Client: How does a minibinder grip a patch of alanines and prolines, which offer little hydrophobic surface, when charged side chains surround it? The target is a putative acetyltransferase from Alphaproteobacteria.

Target sequence: MAETRIRPARPEEAAALTALAVRSKGHWPYDETMMAVFRRTIVITAEDIAAHCVLVHETAGVADGVAVLIAHGEEAELDHLWVDPPAIGLGVGKRLFQAVAEQAKRAGAVRIVLNSDPYAEAFYGKLGAVRIGDHPVAEIPDRILPRMAFSLGGG

Starting binder: RVLDLVEVLDSGEYKSGNDHLRLTFKVKYKGEKFKVYAVAAKDEDEYEAYFVIKYDEDAEVTEELKELAKELGKELAEEALEKLKEAQ

Folding the sequences together gives this model.
């Protein structure tokens, strides 16, 4: 079994992690018009890495997943969760989500909120997140994302 | 100390366990505002530290300002590292 671990991101990784996020988005059957929008709107910056909880998953020393959690007191926003396509289906996303959930609890949050890709709603549902609303995407008029919440309280 | 050369507008410290510490400073130097994020972390048995500078959107970023911000960032990253090691 290949050795895995989760670690904080380093700011010099910002470009590589952005590329990972775009590759991950491209796993889904989006057309080129949609992908062009995603390539210019999906970004993970050095400031994100320094200012927030940004975790990297590694398999055999190679980064294959990233999560970005922004804490706001009793609520935390999962801003990014990406798995490199070759690593999809190997539990990377679940391990990253569990790691950021632990970090959110340490920061005092009682829940995590997120806007899910429609293709990922079932993934979050299996982890215990529930749909609490809709998030219209300003850049894509007909696109509506599931707004989801995951409770950290009570355990 | 380079921190003595700036006006500190806001500051904060965030810890995650015994292996990650972040110092955040919002400062002003000769009328120009910027933020310093100074991070120290322990990965297995090794320590590392770094800093990131974010200038205010309307700041005039001169070479003098860049040099001061870099030196401040280095000083605060060293402080973050010392604080993290003391927490062990």
């Amino acid at each position: 079994m290949a050795e895995t671990r989760i670690r904080p991101a380093r700011p010099e990784e910002a470009a590589a992690l952005t590329a990972l996020a775009v590759r991950s988005k491209g796993h889904w059957p989006y057309d080129e018009t949609m992908m062009a929008v995603f390539r210019r709107t999906i970004v993970i910056t050095a400031e994100d890495i320094a200012a927030h909880c940004v975790l990297v998953h590694e398999t055999a020393g190679v980064a294959d997943g990233v999560a970005v959690l922004i804490a706001h007191g009793e609520e935390a926003e999962l801003d990014h969760l990406w798995v490199d396509p070759p690593a999809i289906g190997l539990g990377v996303g679940k391990r990253l989500f569990q790691a950021v959930a632990e970090q959110a609890k340490r920061a005092g949050a009682v829940r995590i909120v997120l806007n899910s890709d429609p293709y990922a709603e079932a993934f979050y549902g299996k982890l215990g997140a529930v749909r609490i609303g809709d998030h219209p995407v300003a850049e894509i008029p007909d696109r509506i994302l599931p707004r989801m919440a995951f409770s950290l309280g009570g355990g | 100390r380079v921190l003595d050369l700036v006006e500190v507008l806001d500051s904060g410290e965030y810890k995650s366990g015994n292996d990650h510490l972040r110092l955040t400073f919002k400062v002003k130097y000769k009328g120009e505002k910027f933020k310093v994020y100074a991070v120290a972390a322990k990965d297995e048995d090794e320590y590392e530290a770094y800093f990131v500078i974010k200038y205010d959107e309307d700041a005039e970023v001169t070479e003098e300002l860049k040099e001061l911000a870099k030196e401040l960032g280095k000083e605060l990253a060293e402080e973050a590292l010392e604080k993290l090691k003391e927490a062990q």

Consultant: This binder lays a beta sheet across the patch, with tyrosines and valines over the nonpolar residues and acids beside the target's arginines. Nothing here has been made or tested; structures and binding effects alike are predictions. Each round changes the best binder so far, called the template.

Client: G17A/R22A/E48H/K54T: good idea or bad idea for binding?

Consultant: Bad idea; predicted binding drops sharply. In the template, Arg22 hydrogen-bonds to the target's Ala51 backbone, Glu48 pairs with its Arg10, and Lys54 rests against its Glu47. The variant has no reliable placement, plausibly because all three side chains go at once.

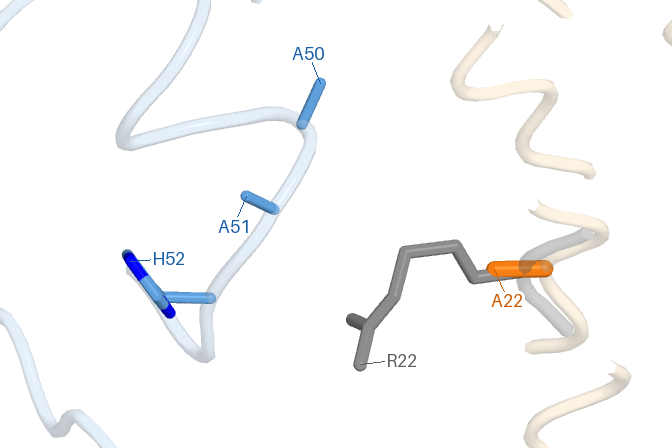
R22A overlaid on the template pose near target Ala50, Ala51 and His52, with the old side chain gray, the new orange and target residues blue. Only one of the repeated predictions is pictured each time, with dashes for its possible hydrogen bonds; only those that persist from model to model count as bonds in the text.

Client: In what direction, if any, would D10E/S16L/H20L move binding?

Consultant: Steeply downward, as modelled, with no dependable pose. Of these binder residues, only Ser16 has a steady contact, a hydrogen bond to target Gln103. Leucine's side chain cannot make it, but that need not explain the drop.

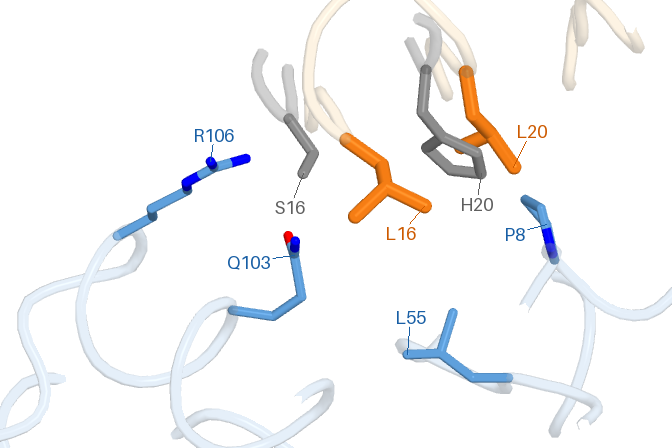
S16L/H20L near target Pro8, Gln103 and Arg106.

Client: Give me a call on G17Y/Y37A/V52L: keep, cut, or indifferent?

Consultant: Cut; predicted binding worsens greatly. Binder Tyr37 hydrogen-bonds to target Glu47 and covers Ala50 and Ala51, while binder Val52 fits against target Pro11 and Ala50. Removing the ring while enlarging the valine may spoil that fit, though the new arrangement is uncertain.

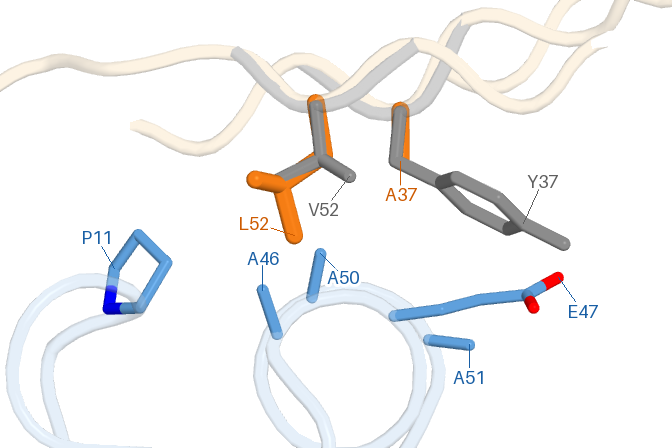
Y37A/V52L overlaid near target Pro11, Glu47 and Ala50.

Client: Does H20F/R22H/Y37T/E44K bind less or more avidly than the template?

Consultant: Far less avidly, by prediction, and without a clear pose. Histidine and threonine probably lack the reach that lets binder Arg22 and Tyr37 hydrogen-bond to target Ala51 and Glu47.

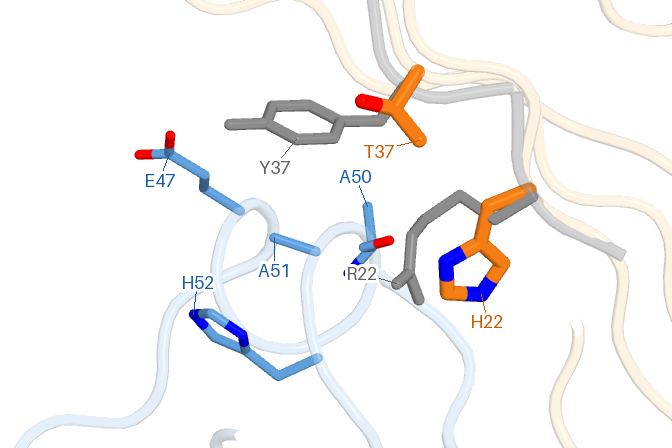
R22H/Y37T overlaid near target Glu47, Ala50 and Ala51.

Client: Is it true that Y37R/E48Q/V52M would leave binding unaffected?

Consultant: No, computed binding falls heavily, and the docking becomes uncertain. Neutral glutamine cannot reproduce binder Glu48's salt bridge to target Arg10. Flexible arginine and methionine may also cover target Ala50 less neatly than tyrosine and valine.

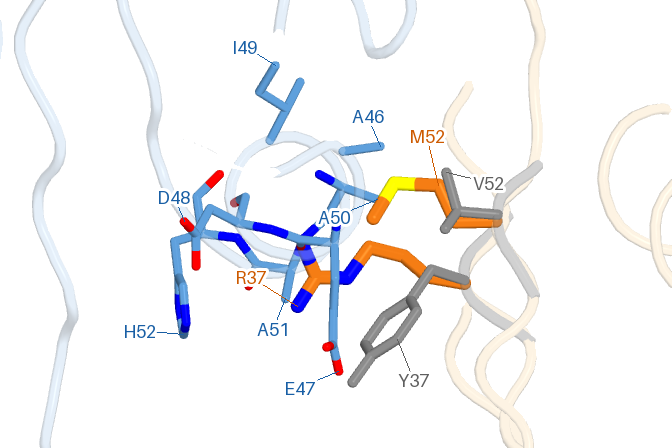
Y37R/V52M overlaid near target Glu47, Ala50 and Ala51.

Client: Is G17A/R22F/K33D a good idea or a bad one?

Consultant: A bad one; expected affinity plunges, with no settled pose. Binder Gly17 only grazes target Arg106, and binder Lys33 has no steady partner. That makes Arg22 my suspect, since a phenyl ring cannot donate its hydrogen bond to the target backbone.

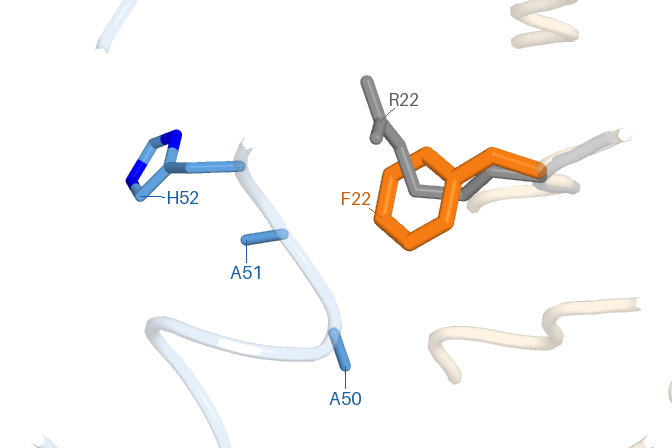
R22F overlaid near target Ala50, Ala51 and His52.

Client: Which way would H20I/V39K/E79K/K85I move binding?

Consultant: Far downward, in the prediction. Only binder Val39 has a steady contact here, with target Ala50; positions 79 and 85 lie on the binder's helix. No convincing complex emerges, perhaps because lysine brings a charge onto a nonpolar patch.

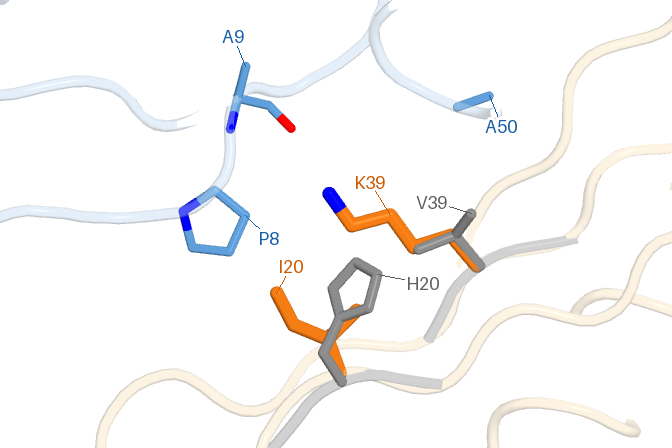
H20I/V39K overlaid near target Pro8, Ala9 and Ala50.

Client: Keep or cut V6I/H20I/T24E/F25L?

Consultant: Cut; modelled binding is much weaker and the pose unreliable. None of these binder residues steadily touches the target in the template, so contacts do not explain the loss.

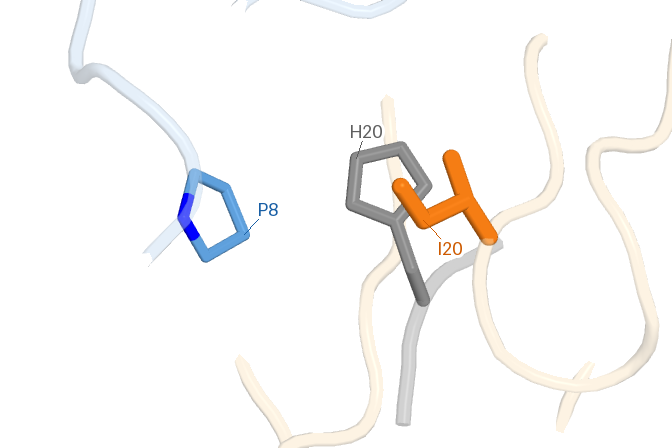
H20I near target Pro8.

Client: Would S16A/G17S/D43N/E48L bind less or more avidly?

Consultant: Much less avidly, as computed. Binder Asp43 and Glu48 form salt bridges with target Arg5 and Arg10. The variant removes both charges, along with the serine hydroxyl that meets target Gln103, which could be why it finds no definite placement.

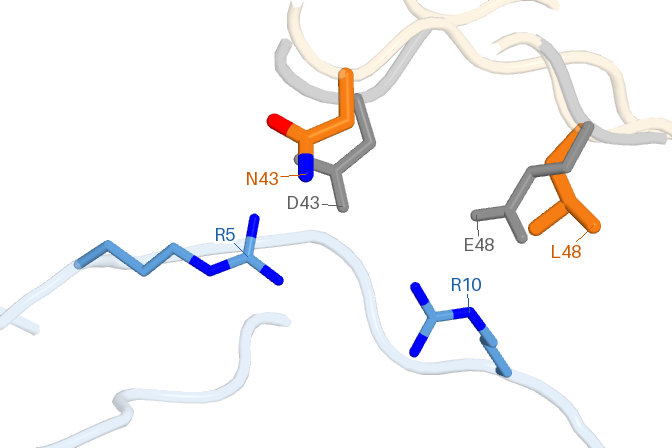
D43N/E48L overlaid near target Arg5 and Arg10.

Client: Would R22F/V39R/E48Y leave binding where it is?

Consultant: No, predicted binding drops steeply, leaving no trustworthy pose. The binder gives up its hydrogen-bond donor to target Ala51 and its acid beside Arg10, and puts a charge where valine meets Ala50. Any of these could hurt. The starting binder remains the template.

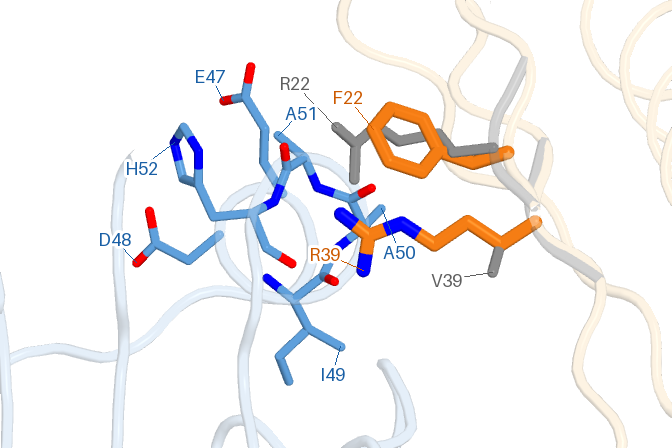
R22F/V39R overlaid near target Glu47, Ala50 and Ala51.

Client: S16L/A41F/A49K: good idea or bad?

Consultant: Good idea; predicted affinity rises greatly. Binder Ala41, on the third strand, has no steady contact, whereas Phe41 reaches target Pro8 and Arg10. Aromatic rings sit well against proline and arginine, so this is a plausible source of the gain, though it is not isolated. Binder Leu16 merely brushes target Cys53 and Gln103, but the binder's Gly17 backbone takes over hydrogen bonding to Gln103. Binder Lys49 has no steady partner. All three changes enter the template.

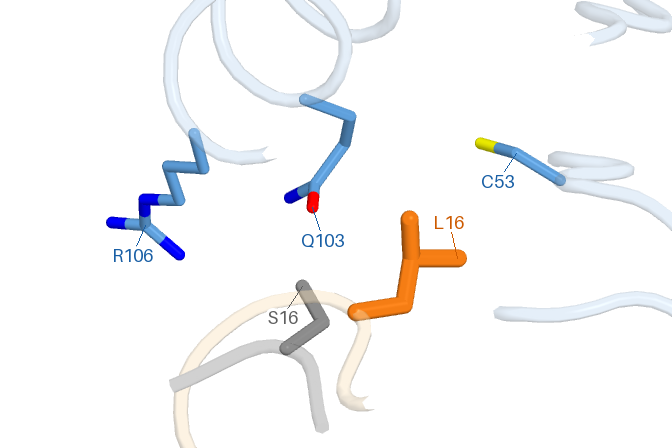
S16L near target Cys53, Gln103 and Arg106.

Client: In what direction would D10E/H20L/F25Y/E71K take binding?

Consultant: Upward, by prediction, although none of the new side chains steadily touches the target. The binder loses His20's contact with target Pro8, present since the previous round, plus Phe41's with Arg10 and Gly17's bond to Gln103. In exchange, binder Leu16 settles against target Arg106, and binder Asp19 forms a salt bridge with it. The benefit therefore seems indirect. All four changes carry forward, so the template now includes D10E/S16L/H20L, which fares badly on the starting binder. Context evidently matters.

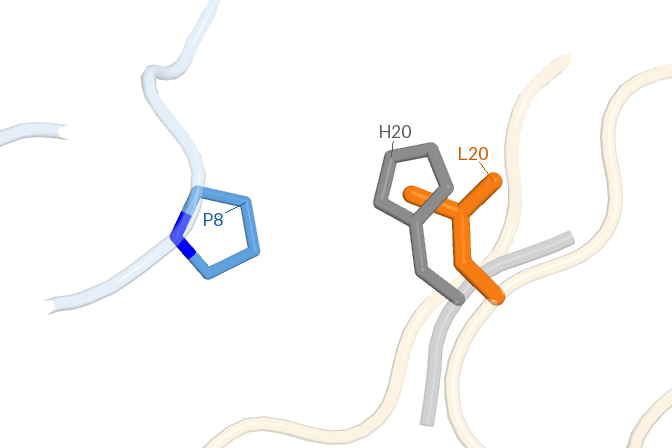
H20L near target Pro8.

Client: Your call on Y14E/K35M/Y37F/V52F: keep, cut, or indifferent?

Consultant: Cut; computed binding is far worse. Binder Phe37 still covers target Ala50 and Ala51 but has no hydroxyl for Glu47. Binder Phe52 touches target Glu47 instead of Pro11. Despite some new packing elsewhere, binder Asp19 loses its salt bridge and Arg22 its hydrogen bond to target Ala51. Extra nonpolar contact apparently does not repay the polar losses.

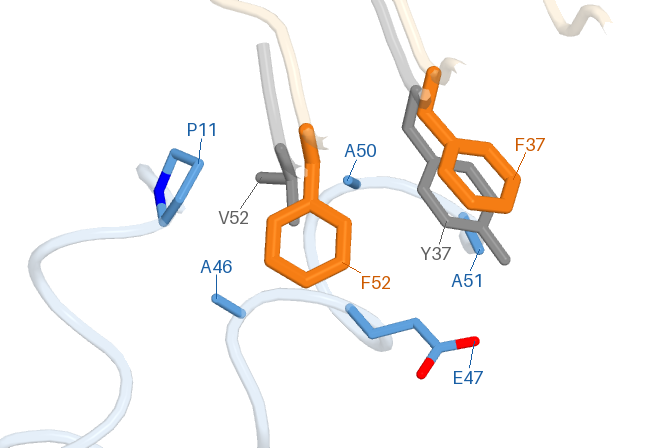
Y37F/V52F near target Pro11, Glu47, Ala50 and Ala51.

Client: Does L16D/F41Q/V52R bind less or more avidly than the template?

Consultant: Far less avidly, as modelled, with its placement unresolved. Three hydrophobic binder residues turn polar: Leu16 against target Gln103 and Arg106, Phe41 against Pro8, and Val52 against Pro11, Ala46 and Ala50. Burying arginine in that last patch looks especially costly.

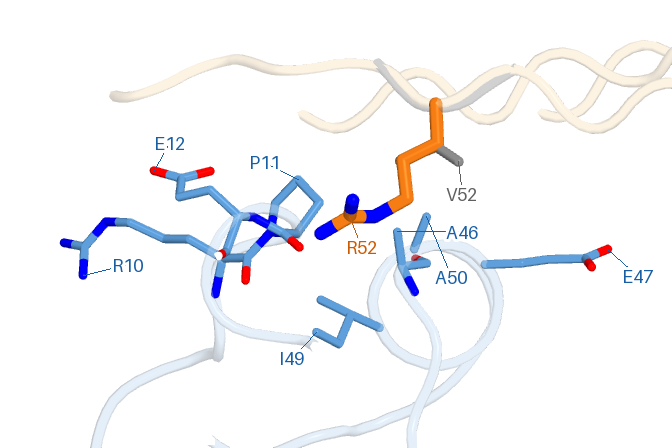
V52R overlaid near target Pro11, Ala46 and Ala50.

Client: Is it true that L16S/L20R/L68F/K71E makes no difference?

Consultant: No, binding is predicted to drop. Binder Ser16 regains its hydrogen bond to target Gln103 but forfeits leucine's packing, and binder Arg20 bonds to the backbone of target Ile49 and Ala50. The two helix changes make no steady contact. Perhaps the new hydrogen bonds, competing with water, are worth less than the lost packing.

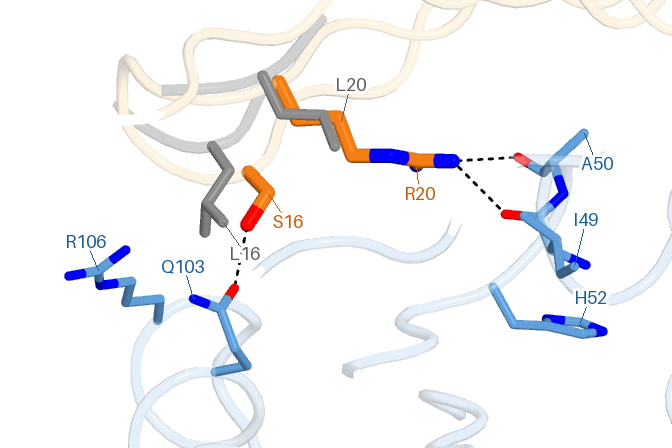
L16S/L20R near target Ile49, Ala50, Gln103 and Arg106.

Client: Good idea or bad: Y14R/D19T/Y37L/E44D?

Consultant: Bad; expected binding falls sharply, and the pose is doubtful. Threonine cannot replace binder Asp19's charge at target Arg106, nor leucine binder Tyr37's hydroxyl at target Glu47. Shortening Glu44, on a binder loop, might also strain its salt bridge to target Arg5.

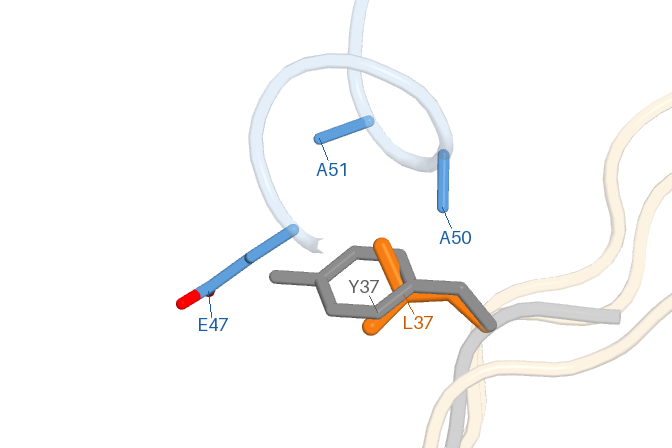
Y37L near target Glu47, Ala50 and Ala51.

Client: Which way, if any, would L16M/D19R/R22K/Y50I shift binding?

Consultant: Strongly downward, by prediction, with no assured pose. Binder Arg19 could repel target Arg106. Lysine keeps binder Arg22's charge but lacks the forked group that bonds to the backbone of both target Ala50 and Ala51. Isoleucine removes binder Tyr50's ring from target Pro11 and Ala50, and its hydrogen bond to the Ile49 backbone.

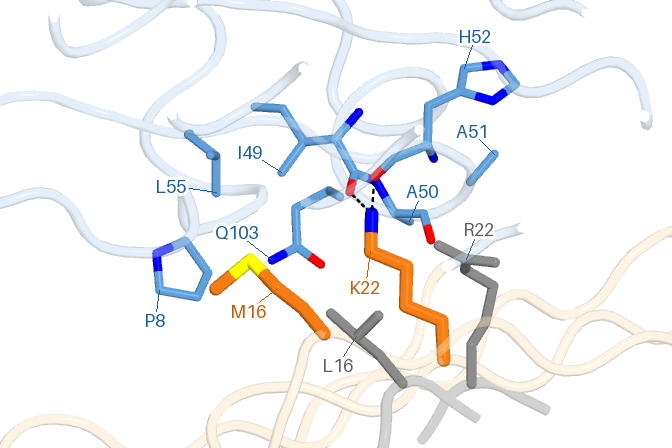
L16M/R22K near target Ala50, Ala51 and Gln103.

Client: Which design comes out best overall?

Consultant: The one combining S16L/A41F/A49K with D10E/H20L/F25Y/E71K. It is predicted to bind far better than the start, with a confidently modelled interface.

Final binder: RVLDLVEVLESGEYKLGNDLLRLTYKVKYKGEKFKVYAVAFKDEDEYEKYFVIKYDEDAEVTEELKELAKKLGKELAEEALEKLKEAQ

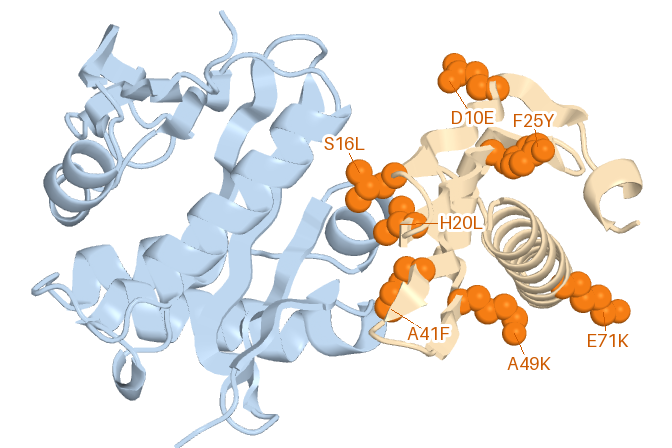
The final complex, target pale blue and binder pale orange, with side chains that differ from the start as orange spheres.

Client: What does this target want from a binder?

Consultant: The predictions favor compact valines at binder positions 39 and 52 and tyrosines at 37 and 50, all gathered on target Ala50, with the tyrosines adding hydrogen bonds. Binder Arg22 holds the target backbone, and binder Lys54 lies against target Glu47. Around that center, they favor acids at binder positions 19, 43, 44 and 48 facing target Arg106, Arg5 and Arg10, an aromatic ring at 41 over target Pro8, and leucine at 16 against target Gln103 and Arg106.

They disfavor bulk or charge at the two valines, replacing Arg22 or Tyr37, and removing the paired acids. Because the changes come in groups, each single-position preference is an inference, and it may depend on the rest of the binder.